# A minibinder for a Rhodospirillales PAS domain-containing protein

Target sequence: MADFKPHGTRLLSLPLEELKSADLISALDLWRSWCGDRVAPVWADVTLSAFPSKLLPMTTVVDVIDGGKDFKYRYWGSDLSRLFKREETGLLLSEHVVNQSGHIRFSQFWEVVVQIRPLVFMTIFERVEGVMAEKVNLRLPVVDEAGAVDKIISLSIMDRIGIQDFDDLSDHWQVEIAG

Starting binder, 77 residues: MMTKEEEEEFKQLQKEYDELKEESRELMQKFRKSGGPSPEQREEARKLARALTDVSQELMSFEVRYKKDYDFFFLFF

Co-folded model of the target and the binder:
Amino acid sequence: MADFKPHGTRLLSLPLEELKSADLISALDLWRSWCGDRVAPVWADVTLSAFPSKLLPMTTVVDVIDGGKDFKYRYWGSDLSRLFKREETGLLLSEHVVNQSGHIRFSQFWEVVVQIRPLVFMTIFERVEGVMAEKVNLRLPVVDEAGAVDKIISLSIMDRIGIQDFDDLSDHWQVEIAG
Amino acid sequence: MMTKEEEEEFKQLQKEYDELKEESRELMQKFRKSGGPSPEQREEARKLARALTDVSQELMSFEVRYKKDYDFFFLFF
């Protein structure tokens, strides 16, 4: 406690070419196949069940409210329901009381809205002293007919160390290690 | 345990984040009323997104140092 040095937790934005997970790369390729002539697909062209099945239980989709004023969960993966002990579908990000880091999600969603392209965010965190884990989050824009982002799909992979830590907190989770 | 200086810095960052968030809301309302952003407005939005992200990362640094591990497992969904 007398040492206030950070435990090594960091949030990074990564270039798309640094994705290493085969599942996330497949998801990105699939998303690209839905774009047609647009910079991002419209919702009618998105098929969530076509994503690698191991990603879906930890996947979310939000509706963009009022151009990015707020975000509303449209899809909340089944494993997330178990982890958070509640279903978040239909709730606004501003009303999400379970996650004390709502500002991080708002900022990342807002960046997707503005840039209208896939973005990759990595969290590096220290689970126990000296043991580091990684979570990679791929956020994909979906646009309306006017080209404005109206939904965001978020897919996540955790490495094996991160998976072990989740299993210790919840007996319900099986998350494939990012490759 | 934050020092008094750290508590004031954290509170200032929270205020700064709230101000940027309100600014983003106002900017997006303008885009809707005008039928979409001009190139200049798009660049303004990009700068605002970077500022939000930068302040958010500073806030996270405080939260990680002074909060329980709970935040590690639930971030970014």
């Amino acid at each position: 406690m007398a040492d206030f040095k950070p435990h090594g937790t960091r949030l990074l934005s990564l270039p798309l070419e640094e994705l290493k997970s085969a599942d996330l790369i497949s998801a990105l390729d699939l998303w690209r196949s839905w774009c047609g002539d647009r910079v991002a697909p419209v919702w009618a062209d998105v098929t969530l069940s076509a994503f690698p099945s191991k990603l879906l239980p930890m996947t979310t989709v939000v509706d963009v409210i009022d151009g990015g004023k707020d975000f509303k969960y449209r899809y909340w993966g089944s494993d997330l329901s178990r982890l958070f002990k509640r279903e978040e579908t239909g709730l606004l990000l501003s009303e999400h009381v379970v996650n004390q880091s709502g500002h991080i999600r708002f900022s990342q969603f807002w960046e997707v809205v503005v840039q209208i392209r896939p973005l990759v965010f990595m969290t590096i965190f220290e689970r126990v002293e000296g043991v580091m884990a990684e979570k990679v989050n791929l956020r994909l824009p979906v646009v309306d007919e006017a080209g404005a982002v109206d939904k965001i799909i978020s897919l996540s992979i955790m490495d094996r160390i991160g998976i072990q830590d989740f299993d210790d907190l919840s007996d319900h989770w099986q998350v494939e290690i990012a490759g | 345990m934050m020092t008094k200086e750290e508590e004031e810095e954290f509170k200032q960052l929270q205020k700064e984040y709230d101000e940027l968030k309100e600014e983003s809301r106002e900017l997006m309302q303008k885009f809707r009323k005008s039928g979409g952003p001009s190139p200049e407005q798009r660049e303004e939005a990009r700068k605002l997104a970077r500022a939000l992200t930068d302040v958010s990362q500073e806030l996270m640094s405080f939260e990680v140092r002074y909060k329980k591990d709970y935040d590690f497992f639930f971030l970014f969904f």

Binder helices 1 and 2 lie against a target helix bearing His103, Phe106, Trp110 and Val114. The binder's short helix 3 and C-terminal tail reach the target's strands around Lys135 and Arg139.

All structures and binding outcomes here are computed predictions, with no assay behind them. Each variant is compared with its parent, the best design so far.

## The tail and the long helices

Problem: What does F77L do at the binder's C-terminus?

Solution: It is predicted to be neutral. Phe77 packs against target Met58, Leu80 and Phe84. In a shifted pose, leucine keeps target Leu80 and the backbone hydrogen bond to Thr60, and reaches Trp76 and Arg105. Either hydrophobic side chain seems adequate.

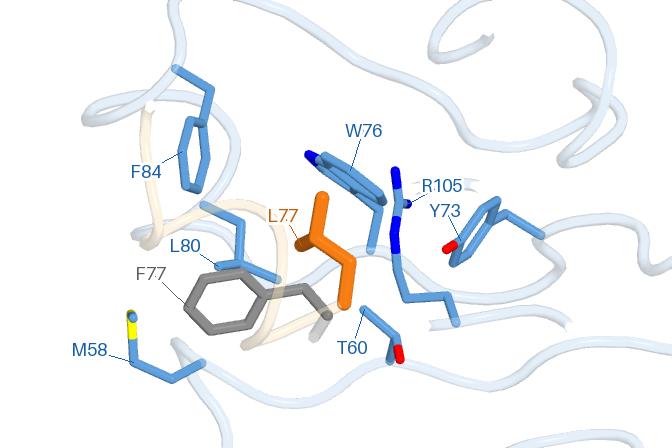
F77L beside target Leu80 and Phe84, with the old side chain gray, the new one orange and target residues blue. The close-ups each come from a single predicted structure, whose polar contacts are dashed; the text counts only contacts that most of the models share.

Problem: How does S61D, in helix 2, fare?

Solution: Computed binding holds level. Serine has no lasting target contact and aspartate only grazes target Thr9, so the charge probably has little to act on.

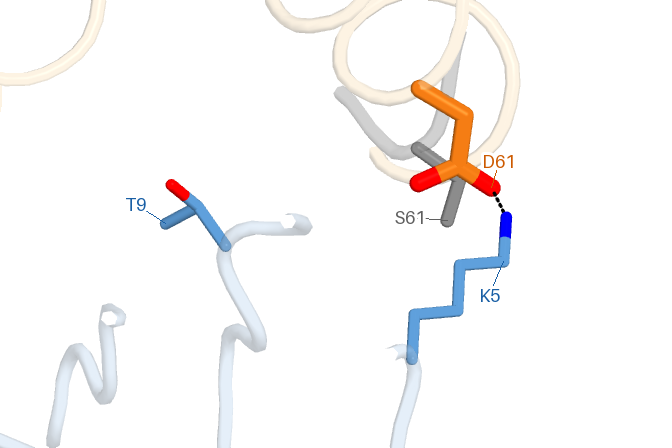
S61D with target Lys5 and Thr9.

Problem: What follows from R32D+L52A+V64I, across helices 1 and 2?

Solution: Predicted affinity falls sharply. In the parent, Arg32 forms a salt bridge with target Asp66, Leu52 packs on target Trp110, and Val64 meets target Thr9. The variant cannot be placed reliably. Charge repulsion and lost packing are plausible causes, but neither is isolated.

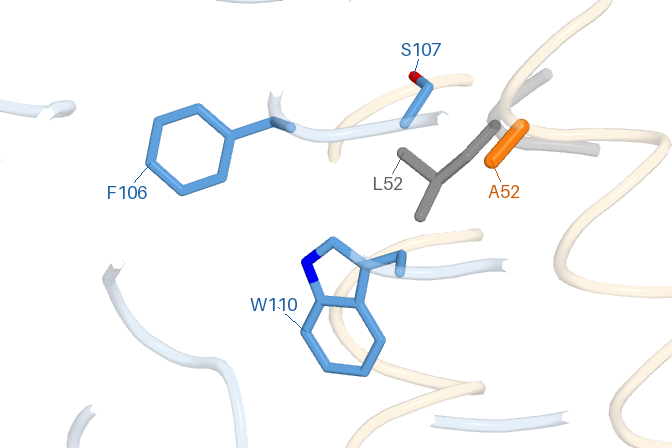
L52A with target Phe106, Ser107 and Trp110.

## Helices 1 and 3 and the start of helix 2

Problem: What happens with M28T, in helix 1?

Solution: Predicted affinity rises greatly, and this variant becomes the parent. Methionine packs on target Gly67 and Trp110; threonine hydrogen-bonds to Trp110 and packs on Val114. The pose shifts, bringing binder Leu27, Phe31 and Arg42 onto target Trp110, Val114 and Gln115, respectively. A compact polar side chain may let the helix settle more snugly.

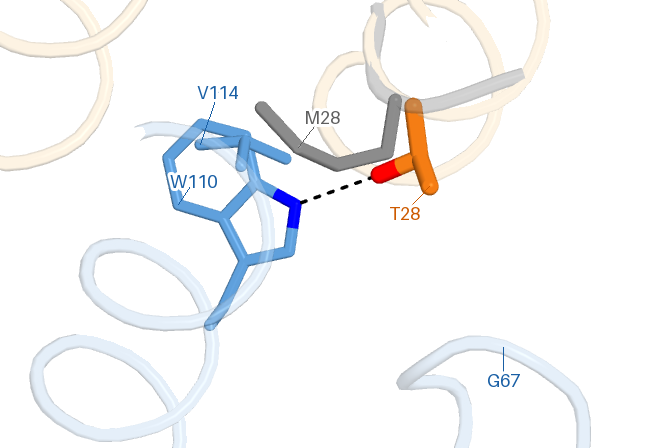
M28T with target Gly67, Trp110 and Val114, the old binder overlaid on the new pose.

Problem: What is the effect of F73N, in helix 3?

Solution: It scores far below the parent. Phenylalanine packs on target Phe84, whereas asparagine merely brushes Lys135, and binder Arg42 loses target Gln115. A small amide is probably a poor substitute for ring-against-ring packing.

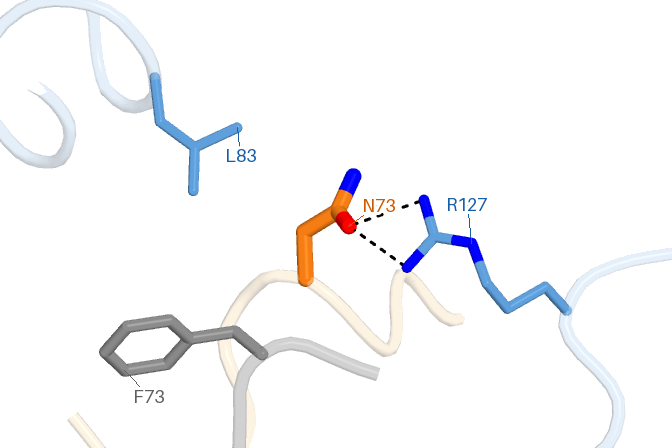
F73N with target Leu83 and Arg127, the old binder overlaid on the new pose.

Problem: How does R42V+D71M+F77I, spanning helix 2 to the tail, compare?

Solution: Computed binding goes down. Val42 gives up arginine's hydrogen bonds to target Gln115. Met71 and Ile77 replace glancing contacts with packing on target Trp173 and Lys135, respectively, but the shifted pose costs binder Leu27 and Phe31 their contacts. No single change can be blamed.

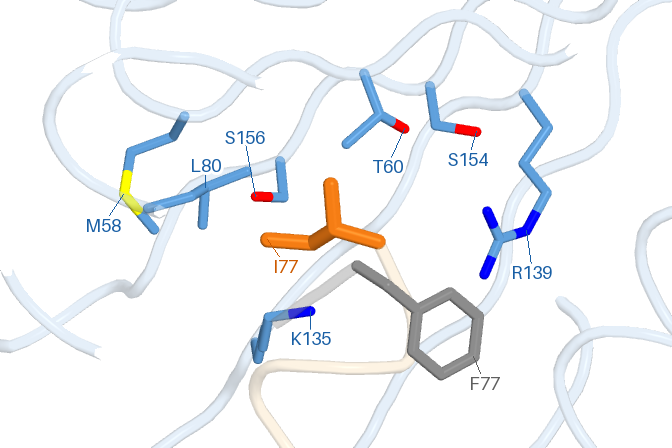
F77I with target Thr60, Lys135 and Arg139.

Problem: Does F72M, in helix 3, make a difference?

Solution: Predicted affinity hardly moves. Phenylalanine rests on target Phe4 and Pro6, and methionine on Thr9 instead. This N-terminal stretch of the target seems to accept either nonpolar shape.

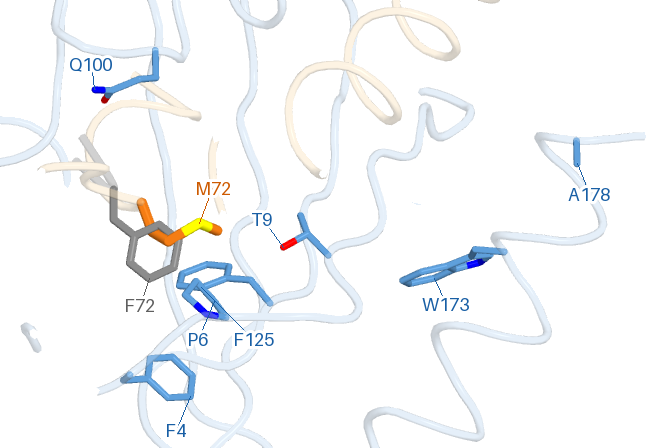
F72M with target Phe4, Pro6 and Thr9.

Problem: What does R46N do in helix 2?

Solution: It is predicted to be strongly deleterious. Arginine sits near the like charge of target Arg117, while asparagine packs on Gln115, which looks like a good trade. Yet binder Arg42 loses its hydrogen bonds to target Gln115, and binder Leu27 leaves target Trp110. These indirect losses may explain the drop.

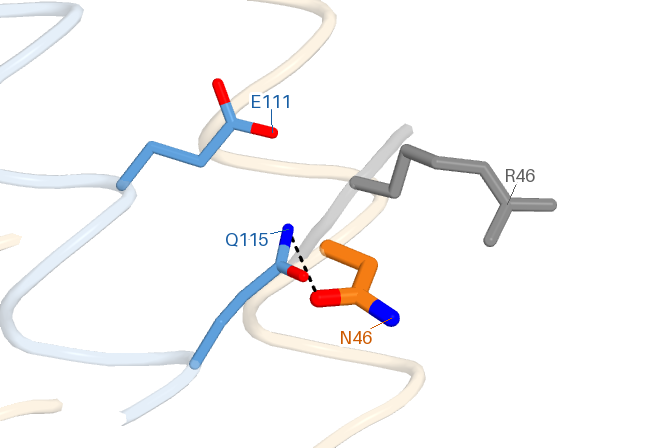
R46N with target Glu111 and Gln115.

## Helix 2, the following loop and the tail

Problem: What comes of R42L+K68I+Y70S, in helix 2 and the loop?

Solution: Computed binding drops steeply. Leu42 packs on target Val114 and Gln115 but lacks arginine's hydrogen bonds. Binder position 68 stays out of contact, and position 70 goes from skimming target Gln100 to skimming Trp173. The lost hydrogen bonds are a possible cause, though untested alone.

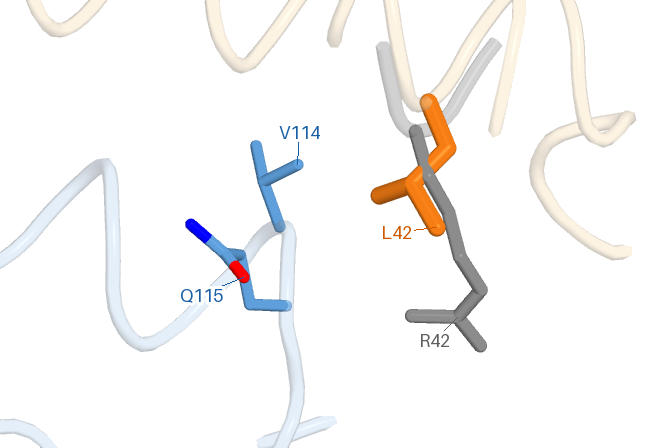
R42L with target Val114 and Gln115, the old binder overlaid on the new pose.

Problem: How does F76L, in helix 3, turn out?

Solution: It scores on a par with the parent. Phenylalanine packs on target Lys135 and Met158. Leucine turns to target Ile104 and Arg105, with backbone hydrogen bonds to Lys135, Asn137 and Arg139 that may offset the missing ring.

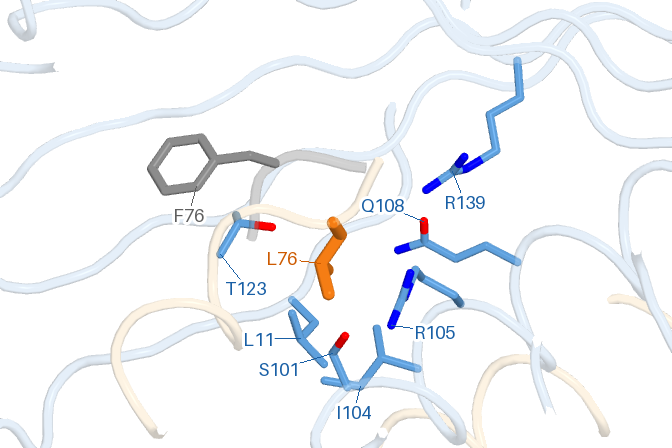
F76L with target Ile104, Arg105 and Arg139.

Problem: What does S24M+F76W+F77Y do, in helix 1 and at the C-terminus?

Solution: It is predicted to weaken binding greatly. Met24 adds packing on target Phe106 but loses serine's backbone hydrogen bond to Trp110. Binder Trp76 reaches target Phe125 and Phe166, and Tyr77 packs on target Leu80 and Phe84. The pose shifts, and hydrogen bonds to target His103 vanish. The combined bulk may displace the helices.

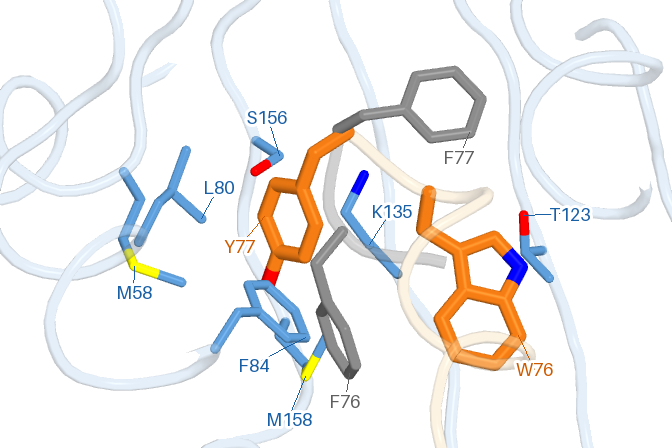
F77Y+F76W with target Leu80, Phe84 and Lys135.

Problem: What about L48Y, in helix 2?

Solution: Predicted affinity falls. Leucine and tyrosine both pack on target Trp110, so the contacts leave this unexplained.

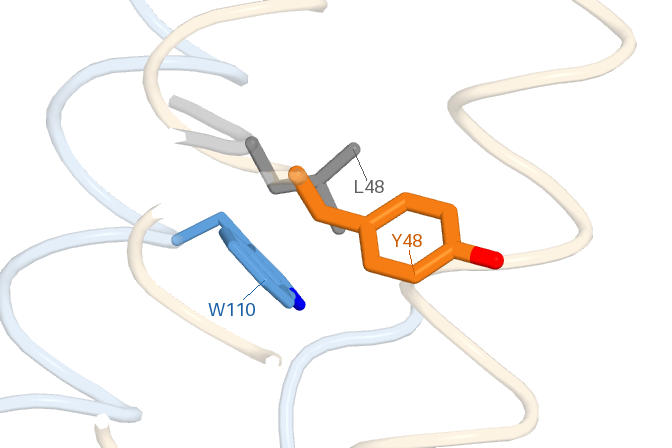
L48Y with target Trp110.

Problem: How does D69G+Y70F+F77L, in the loop and tail, fare?

Solution: Together they are predicted to be neutral. Gly69 makes a backbone hydrogen bond to target Gln100 that aspartate lacks, while Phe70, like tyrosine, only grazes that residue. Leu77 replaces loose contacts with packing on target Trp76, Leu80 and Phe84. Added contacts need not improve the prediction.

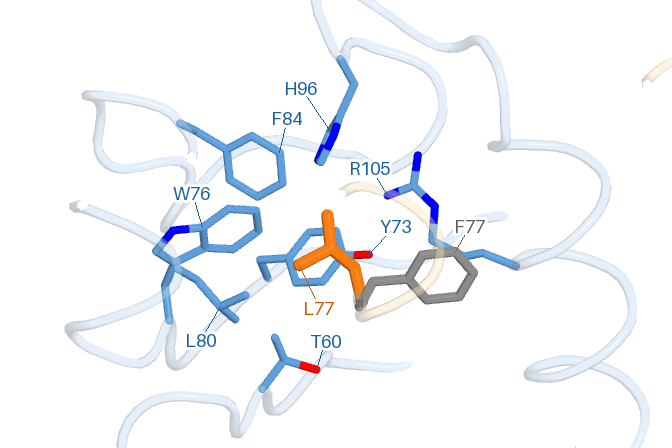
F77L with target Trp76, Leu80 and Phe84.

## Around target Arg105 and Trp110

Problem: What happens with S24R+R65K+F74G, spread over the three helices?

Solution: Computed binding goes up, and this variant becomes the parent. Arg24 keeps serine's packing on target Trp110, adds Phe106 and hydrogen-bonds to Ser107. Binder position 65 stays out of contact. Gly74 makes a backbone hydrogen bond to target Arg105, which phenylalanine scarcely meets. Arginine's reach and glycine's flexibility may both help, but neither is tested alone.

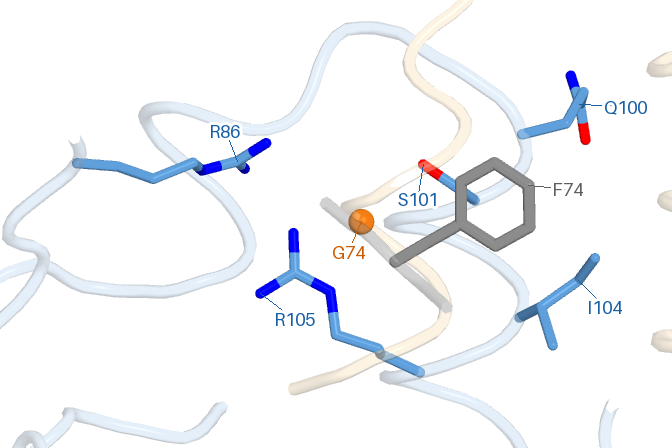
F74G with target Gln100, Ile104 and Arg105.

Problem: What is the result of K21Y+F73K+F77L, in helix 1, helix 3 and the tail?

Solution: The variant scores below the parent. Binder position 21 has no stable contact either way. Lys73 keeps target Phe84 but loses Trp173, and Leu77 keeps most of phenylalanine's packing but loses target Thr60 and Arg86. Since F77L is neutral earlier, charge at the aromatic position 73 is a reasonable, unproven suspect.

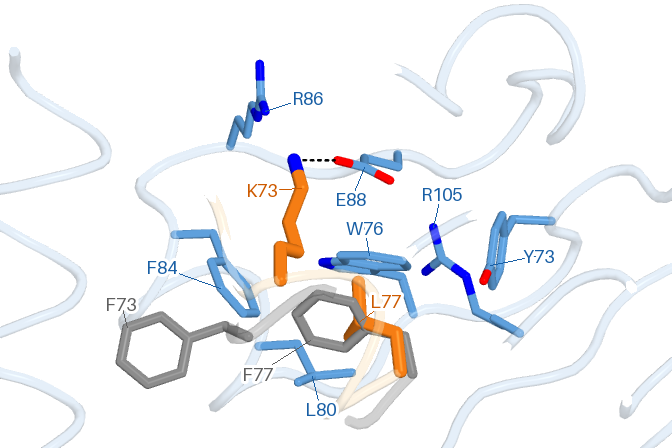
F77L+F73K with target Leu80, Phe84 and Arg86.

Problem: What does T28A do in helix 1?

Solution: Predicted affinity plunges. Threonine hydrogen-bonds to target Trp110 and packs on Gly68 and Lys69; alanine holds none of these, and binder Arg32 loses its salt bridge to target Asp66. With methionine also scoring far below threonine, the hydroxyl and branched shape probably matter more than smallness.

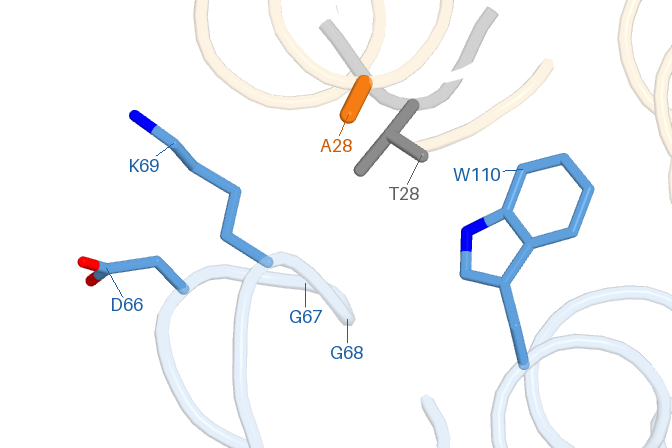
T28A with target Gly68, Lys69 and Trp110.

Problem: How does T53Y, in helix 2, compare?

Solution: Computed binding is essentially unchanged. Threonine only brushes the target, whereas tyrosine packs on target Gln108 and Phe121 and hydrogen-bonds to Ser107 and Glu111. Binder Ala49 loses target Trp110, which may offset the gain.

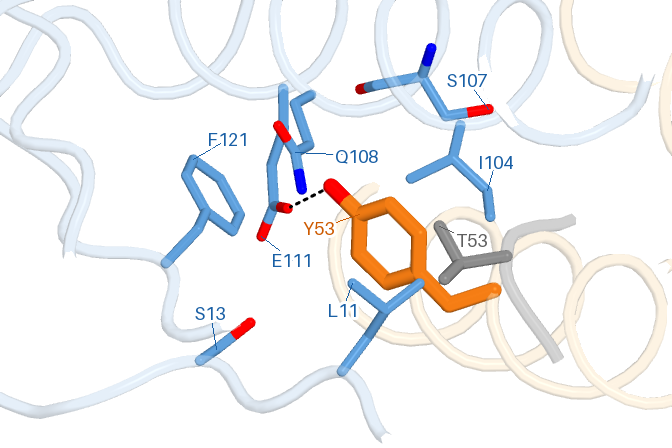
T53Y with target Ser107, Glu111 and Phe121.

Problem: What is the effect of F76W, in helix 3?

Solution: It is predicted to be neutral. Both rings pack on target Phe84, Phe125, Lys135 and Met158, though tryptophan loses Phe166. As with leucine, the exact hydrophobic shape seems to matter little.

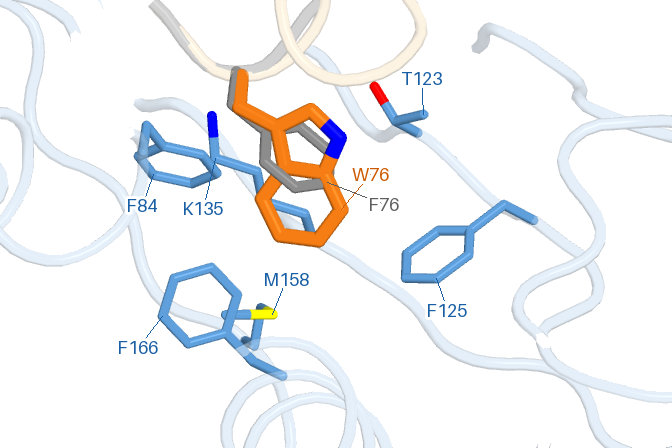
F76W with target Phe84, Phe125 and Met158.

## What the target wants from a binder

The best design carries M28T and S24R+R65K+F74G. It scores far above the start, with a confidently predicted interface.

Its sequence: MMTKEEEEEFKQLQKEYDELKEERRELTQKFRKSGGPSPEQREEARKLARALTDVSQELMSFEVKYKKDYDFFGLFF

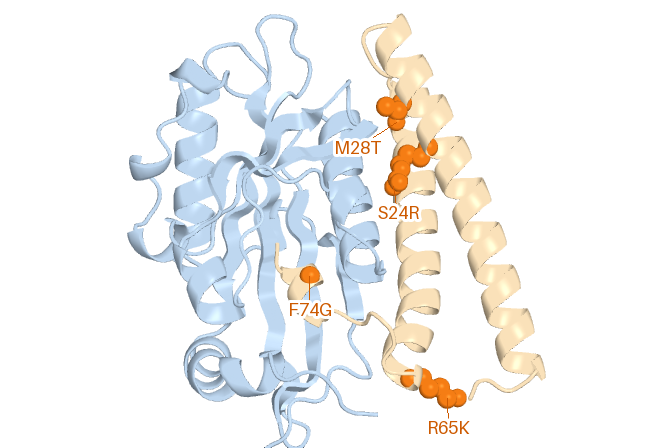
The final complex, with the target pale blue, the binder pale orange and side chains differing from the start as orange spheres.

Around target Trp110, the predictions favor threonine at binder position 28, compact and able to hydrogen-bond, with Leu27, Phe31, Ala45 and Ala49 covering target Trp110 and Val114. They favor keeping binder Arg46 and Leu48. Arg32, facing target Asp66, and Arg42, facing target Gln115, also look worth keeping, though both are changed only in combinations. Binder Arg24 and Gly74 are supported only as part of their group.

At the C-terminal end, the predictions favor phenylalanine at binder position 73, against target Phe84. Positions 72, 76 and 77 accept the hydrophobic swaps tried singly, with the last two offering backbone hydrogen bonds to the target's strands.

The predictions disfavor methionine or alanine at 28, asparagine at 46 or 73, and tyrosine at 48. They also caution against adding bulk just to gain contacts, which brings no predicted benefit at 53 or 76.